# Fitting a nanobody to carboxymuconolactone decarboxylase

The surface this nanobody covers on carboxymuconolactone decarboxylase has two parts: a loop at the N-terminus, and a set of helices where hydrophobic side chains mix with charged and polar ones. All structures and binding outcomes here are computed predictions, and none has been measured.

Target: MSLDMSTRTARAVALLKESPETLDGFLKLSQIFESTTLDPHSRETVVLTVAERNQCHLCVDMHEAKMAALGPAPDAERLAAVRLFTLRVLASAGAVSDEELAAFEAAGHTRRNALEVVLGIGAYTLSTFANRLTRAA

Starting nanobody: QVKLEESGGGLVQAGGSLRLSCAASGRTLGRLDMGWFRQTPGKERELVAAISALYGTLHYADSVKGRFTISRDNAKSTVYLQMNSLKPEDTAVYYCAAHDVVDDDDYWGPGTQVTVSS

In silico complex, binder last:
């Protein structure tokens, strides 16, 4: 029985499923990330930032569609701050400066949100690296 | 094991609306592709709508696009089918289905009758 008619989604599942533990682990992490206190636009901004940086075109396509389905963002500056912070975490391996963290908070985010960005980075580094390794993207 | 239980079927006038619910019990909802099939007597069961475990990708049969919406509430372990602008041709038994993408097990609900009168 096939419930998903998307060829791209089915291909991503098939490739990750070479390690069922890896697929299961990613599904758990993505579920947890979707339940965080980050707003939906900010969550997709984290994912797109990781996917673009890691050059996972499959992931970019999927999450651009998901972002579009959310509609217009109510606060463009808030999302720009999320993108910048995500890039800074990636570039510094988590060693962001006090000034960078303060700027993230000043844009309307919390220290809890900063940790949730780290969760998203971890989850979507897993999937984007796996997709690049298996040449799904 | 996953157990699926549909509700919300019934009789409705053409042009009306119904909302079907499918409660899932068992372990992780997050690794299930979930969806709705329907069947009329003498015909094969057809896929109506689905939502994927990976990325939450949506799929709709051409005959229901723009009228039906599938959605998922992870906190309630429930999938919904909002059916608007119903037509007599939508009359069928509607089945909730789940596919566990990790172990490839399939699960079916017992089905709920939807009848659209003209």
């Amino acid at each position: 029985m096939s419930l998903d008619m998307s060829t791209r989604t089915a291909r991503a599942v098939a490739l990750l499923k070479e390690s069922p533990e890896t697929l299961d682990g990613f599904l758990k992490l993505s579920q947890i990330f979707e339940s965080t206190t980050l707003d939906p636009h900010s969550r997709e901004t984290v994912v797109l930032t990781v996917a673009e940086r890691n050059q996972c075109h499959l992931c970019v396509d999927m999450h651009e569609a998901k972002m579009a389905a959310l509609g217009p963002a109510p606060d463009a500056e808030r999302l720009a701050a999320v993108r910048l912070f995500t890039l800074r975490v990636l570039a510094s391996a988590g060693a962001v400066s006090d000034e960078e963290l303060a700027a993230f908070e000043a844009a309307g985010h919390t220290r809890r949100n900063a940790l949730e960005v780290v969760l998203g980075i971890g989850a979507y580094t897993l999937s984007t690296f796996a997709n690049r390794l298996t040449r799904a993207a | 094991q996953v157990k699926l239980e549909e509700s919300g079927g019934g009789l409705v006038q053409a042009g009306g609306s119904l909302r079907l619910s499918c409660a899932a019990s068992g372990r992780t909802l997050g690794r299930l592709d979930m969806g709705w099939f329907r069947q009329t007597p003498g015909k094969e069961r057809e896929l109506v709508a689905a939502i994927s475990a990976l990325y939450g990708t949506l799929h709709y049969a051409d005959s229901v696009k723009g009228r039906f919406t599938i959605s998922r509430d992870n906190a309630k372990s429930t999938v919904y089918l909002q059916m608007n602008s119903l037509k007599p041709e939508d009359t069928a038994v509607y089945y909730c289905a789940a596919h566990d993408v990790v172990d490839d097990d399939d699960y079916w609900g017992p089905g709920t009758q939807v009848t659209v009168s003209s």

Numbering is sequential along each chain, with no antibody scheme. At the start, the nanobody's framework and CDR3 loop cover target M1, its CDR2 loop reaches target F26 and M62, and salt bridges join binder R31 to target D24 and binder D104 to target K17. Each step mutates the parent, the best nanobody so far, and is ranked against it.

Step 1. D33→I in CDR1 and T57→Y in CDR2 rank lower. In the parent, D33 rests against target L3 and T57 hydrogen-bonds to target T9. Tyrosine may be too long to keep that bond, but the variant has no reliable placement to check.

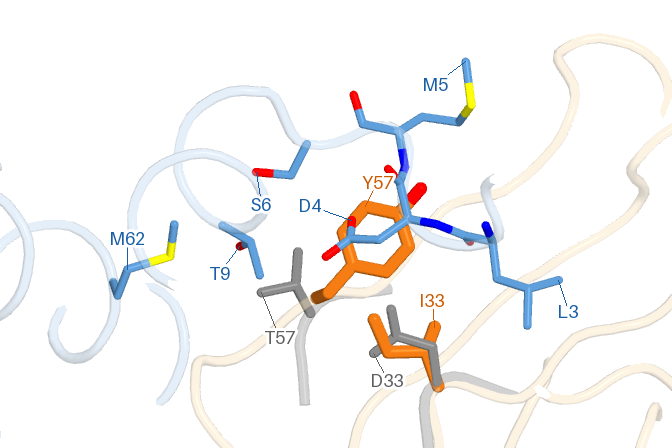
T57→Y and D33→I, overlaid on the parent's pose near target L3 and T9, with old side chains gray, new ones orange and target residues blue. Throughout, dashed lines are the polar contacts of just the one model drawn; the text goes by what most predictions agree on, which may be fewer bonds.

Step 2. With A50→W in CDR2 and A98→S in CDR3, the design ranks lower. A50 sits against target L3, whereas tryptophan meets target M5; position 98 stays marginal. Binder D33 loses L3, and binder A97 and D106 lose M1, suggesting that the large ring displaces the target's N-terminal loop.

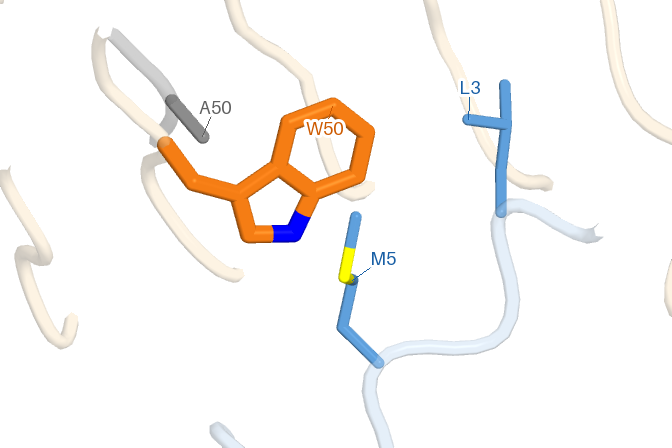
A50→W beside target L3 and M5.

Step 3. Two CDR3 mutations, A98→G and V101→F, rank far lower. A98 only grazes target M1, while V101 hydrogen-bonds to target K17 through its backbone. Glycine could loosen the loop or phenylalanine could crowd it, though the predicted complex is too uncertain to say.

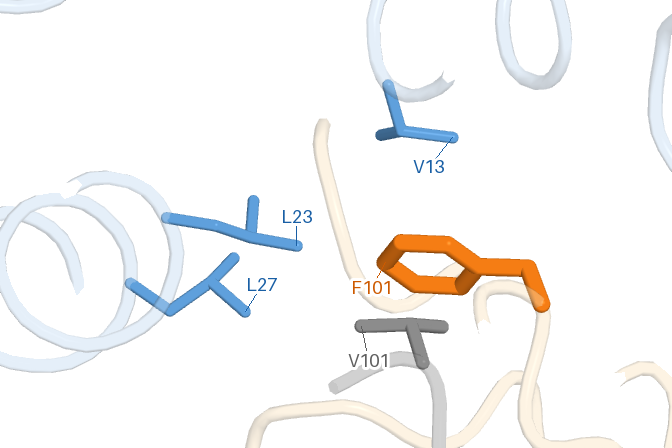
V101→F with target V13, L23 and L27.

Step 4. Pairing G30→K in CDR1 with Y55→L in CDR2 ranks far lower. G30 lightly brushes target L27 and Q31, and Y55 lies against target F26 and M62. Leucine is hydrophobic but lacks tyrosine's reach and hydroxyl, a possible cost in a variant that finds no convincing position.

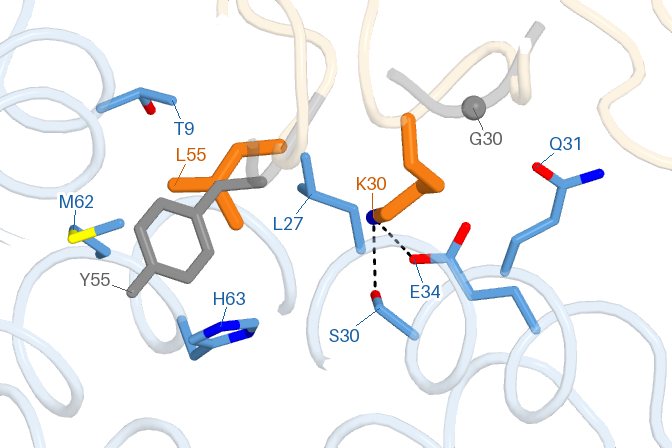
Y55→L and G30→K with target L27, Q31, E34 and M62.

Step 5. L54→Y in CDR2, together with A98→V, ranks far lower. L54 nestles among target A12, V13, L16 and F26, while A98 hardly engages. The new contacts are uncertain, but a hydrophobic patch that fits leucine may have no room for a larger, polar-tipped ring.

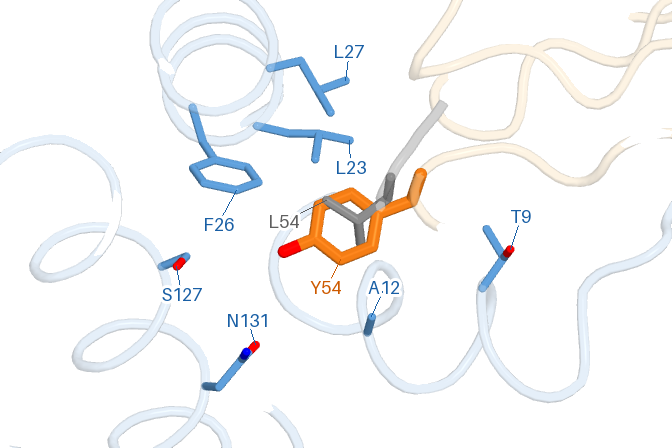
L54→Y among target A12, L23, F26 and L27.

Step 6. The ranking is far lower for Y55→T plus Y107→A in CDR3. Y107 only skims target M1, so removing the ring that meets target F26 and M62 seems the likelier cause. With two mutations and no dependable model, that remains an inference.

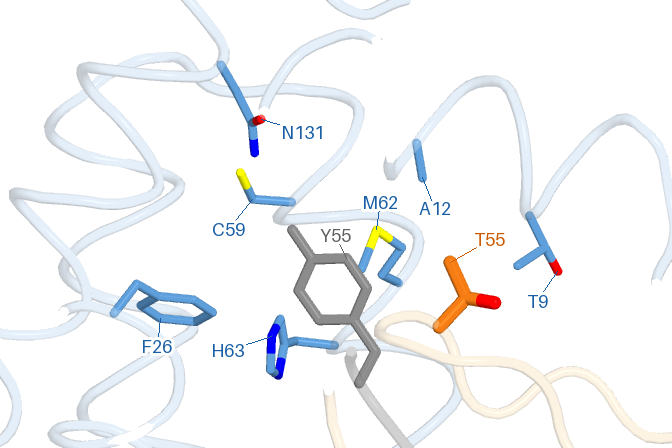
Y55→T near target F26, M62, H63 and N131.

Step 7. Y55→G and V101→W rank far lower. One removes the side chain against target F26 and M62, and the other adds bulk where the binder's backbone bonds to target K17. Either could explain why the variant cannot be placed with confidence.

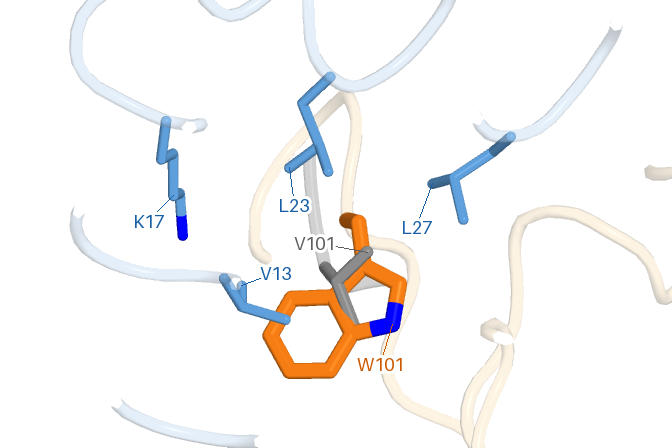
V101→W, overlaid on the parent's pose, with target V13, K17, L23 and L27.

Step 8. Combining G30→L with A97→T in CDR3 ranks far lower. G30 makes little contact, but A97 fits against target M1, where a branched, polar threonine may be awkward. No trustworthy structure emerges to separate the two effects.

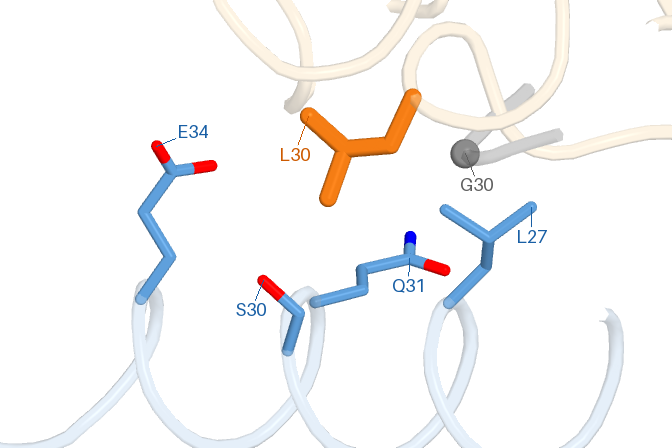
G30→L near target L27, S30, Q31 and E34.

Step 9. D104→N and D106→S, both in CDR3, rank lower. D104 pairs with the positive charge of target K17, and D106 leans on target M1. The variant's placement is unclear, but neutral asparagine cannot keep a salt bridge, which plausibly contributes.

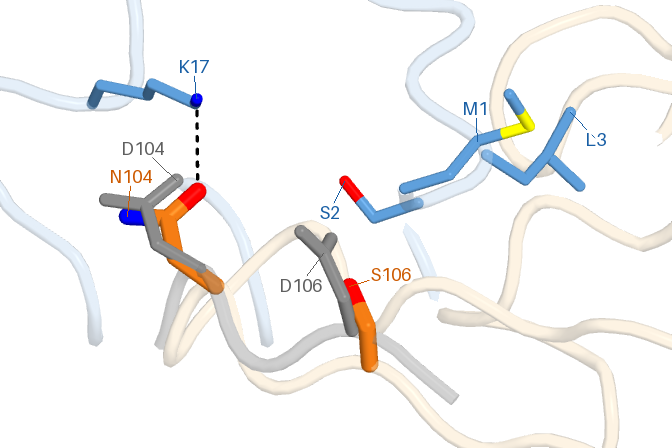
D104→N and D106→S with target M1, S2, L3 and K17.

Step 10. H59→F in CDR2 and D106→Y leave the ranking about level. H59 has no steady partner, and phenylalanine finds one in target M5. Meanwhile, binder positions 106 and 97 lose target M1. The gain and losses may cancel, and the parent stays.

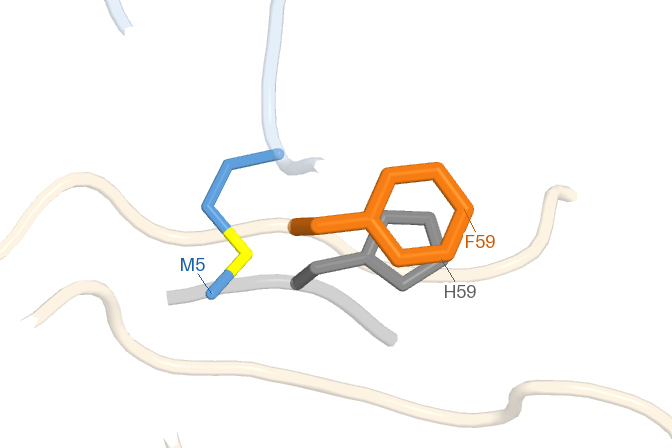
H59→F beside target M5.

Step 11. G30→T with V102→T in CDR3 ranks lower. T30 gains contact with target K28 and Q31, including a backbone hydrogen bond to Q31. However, T102 largely gives up valine's packing against target L23 and D24, and binder R31 and T57 lose their bonds to target D24 and T9. Position 102 may need a fully hydrophobic side chain.

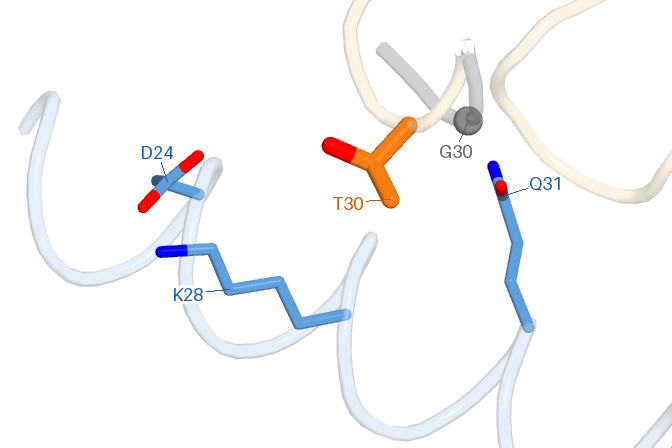
G30→T with target D24, K28 and Q31.

Step 12. M34→V in CDR1 and D106→I rank about the same as the parent, still the starting design. M34's faint contact with target L3 and D106's packing against target M1 both fade, so neither seems essential.

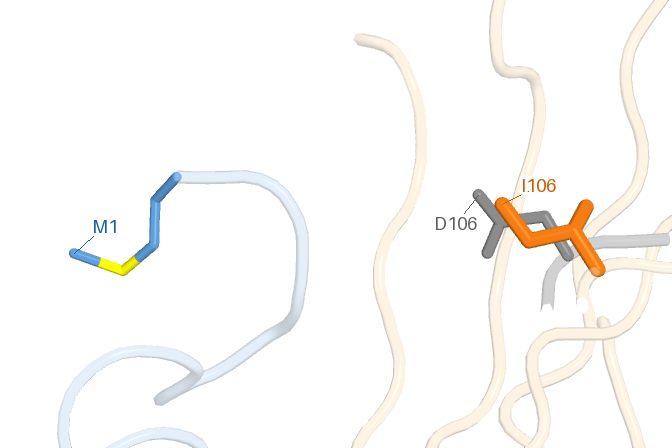
D106→I near target M1.

Step 13. A98→V and V102→I rank higher, and this design becomes the parent. V98 still only grazes target M1, I102 keeps target L23 and D24, and binder T57 loses its bond to target T9. Isoleucine's extra carbon may fill the space better, but the contacts show no clear gain and neither mutation is tested alone.

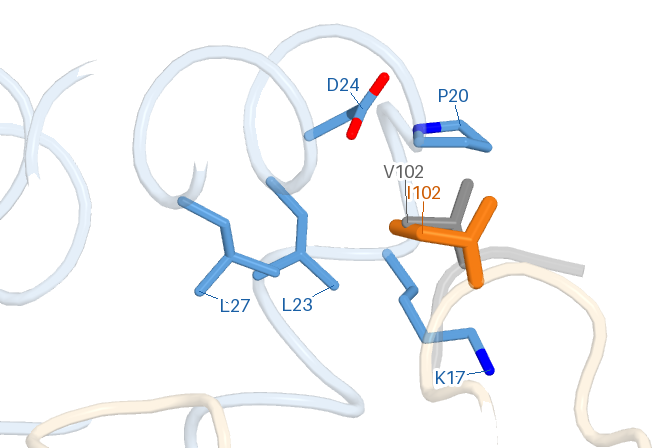
V102→I among target K17, P20, L23, D24 and L27.

Step 14. L54→V and Y55→N rank far lower. In this parent, L54 touches target T9, A12, V13 and F26, while Y55 meets target M62 and H63 and hydrogen-bonds to N131. The shorter replacements probably underfill this region, although their positions cannot be predicted reliably.

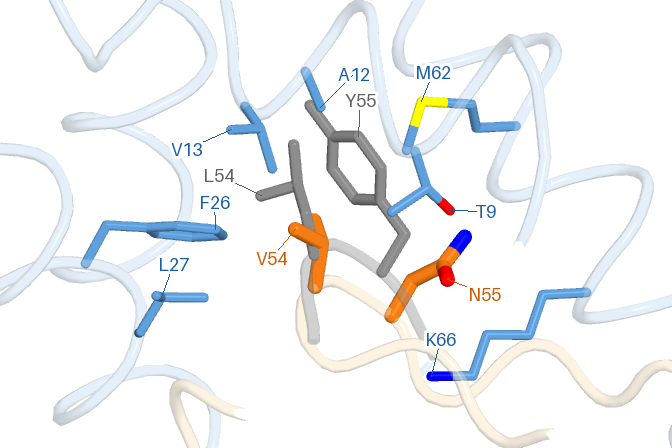
L54→V and Y55→N with target A12, V13, F26 and M62.

Step 15. G30→Y alone ranks far higher and is carried forward. Glycine offers just a backbone hydrogen bond to target Q31 in the parent. Tyrosine lies along target D24, L27, K28 and Q31, successive turns on one helix face, and hydrogen-bonds to D24. Binder R31 also gains target L27, and T57 recovers its bond to target T9. A broad ring with a polar tip appears well suited to this mixed surface. The earlier lysine, leucine and threonine lack that combination, though each comes with a second mutation.

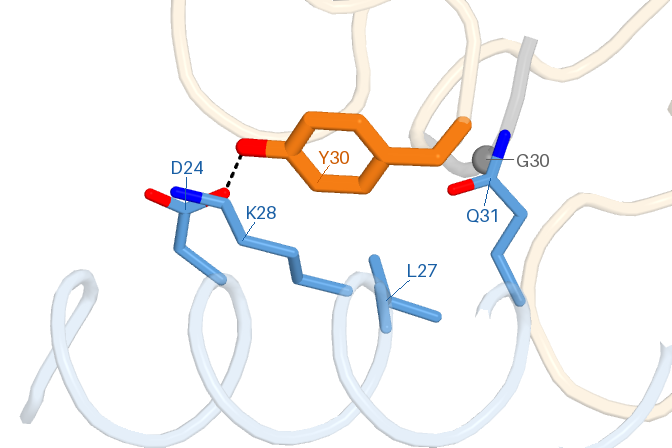
G30→Y with target D24, L27, K28 and Q31.

Step 16. H59→N and the reversion V98→A rank higher, giving a new parent. By now H59 contacts and hydrogen-bonds to target D4. Asparagine bonds to the backbone of both L3 and D4, although binder D33 loses L3. A compact amide may match that exposed backbone well, but the reversion could contribute too, even with position 98 still marginal.

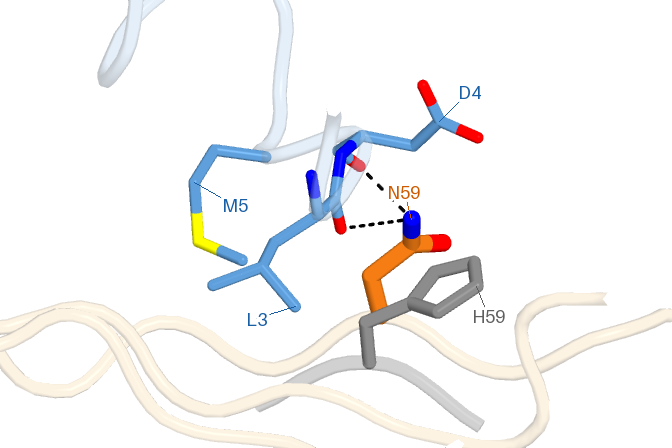
H59→N beside target L3, D4 and M5.

Step 17. With N59→R and Y107→A, the design ranks lower. Arginine adds a salt bridge to target D4 but drops the bond to L3's backbone, and position 107 remains peripheral. Binder A53, Y55 and N74 gain packing, while N74 loses its hydrogen bond to target E34. The lost bonds may outweigh the gains, or Y107 may support the nanobody's own structure.

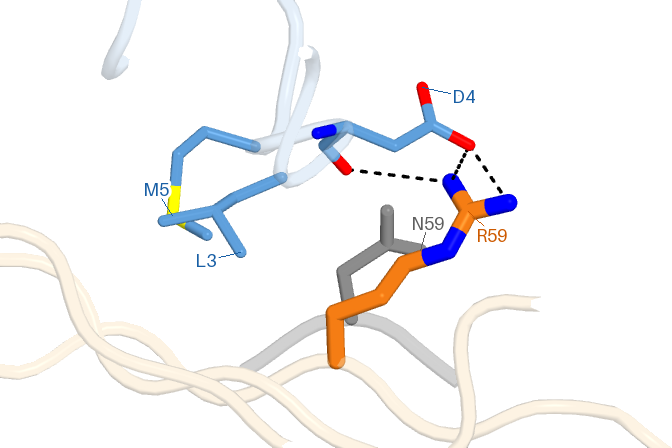
N59→R beside target L3, D4 and M5.

Step 18. L54→V and Y55→Q rank far lower. Valine keeps target V13 and L27 but no longer reaches A12 or F26. Glutamine keeps target M62 and trades the hydrogen bond to N131 for one to H63, while binder N74 loses its bond to target E34. The new bond apparently cannot make up for these losses.

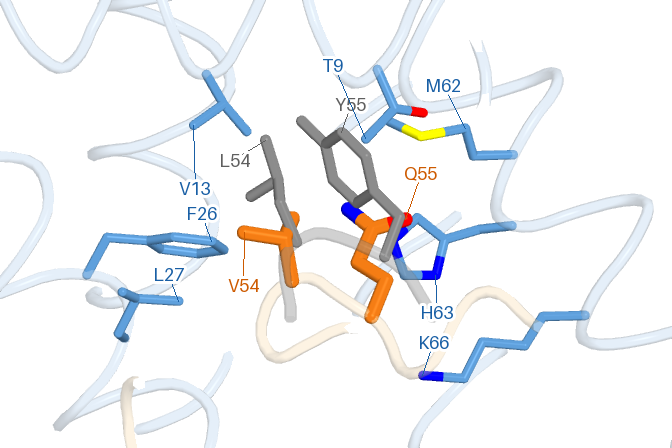
Y55→Q and L54→V with target V13, F26, L27, M62 and H63.

The best design is the one from step 16. It carries G30→Y, H59→N and V102→I, ranks far higher than the start, and has a confidently predicted interface.

Final nanobody: QVKLEESGGGLVQAGGSLRLSCAASGRTLYRLDMGWFRQTPGKERELVAAISALYGTLNYADSVKGRFTISRDNAKSTVYLQMNSLKPEDTAVYYCAAHDVIDDDDYWGPGTQVTVSS

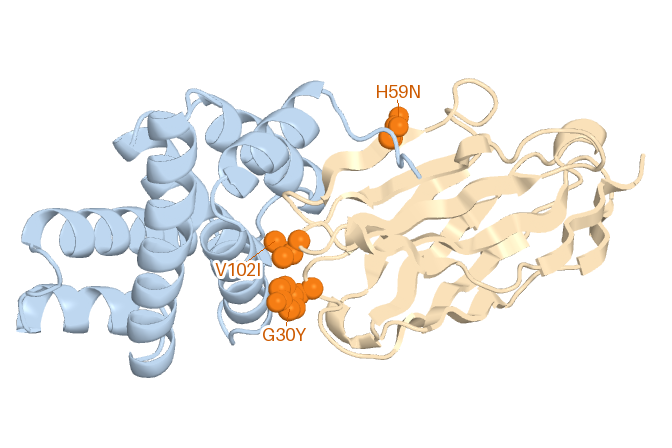
The final complex, with the target pale blue, the nanobody pale orange and side chains that differ from the start as orange spheres.

On the target's helices, the predictions favor tyrosine at binder position 30, spanning target D24 to Q31, the only gain traced to a single mutation. They also favor leucine at 54 against target A12, V13 and F26, tyrosine at 55 reaching target M62 and N131, and an aliphatic residue such as isoleucine at 102 beside target L23. Binder R31 and D104 supply opposite charges for target D24 and K17.

Along the target's N-terminal loop, the favored design has asparagine at binder position 59 to bond with the backbone, F37, L47 and W108 to cover target M1 and L3, and small alanines at 50 and 97. Position 106 looks more tolerant. Judging from paired mutations, the changes to avoid are replacing L54 or Y55, adding large rings at 50 or 101, making 102 polar and removing the charge at 104.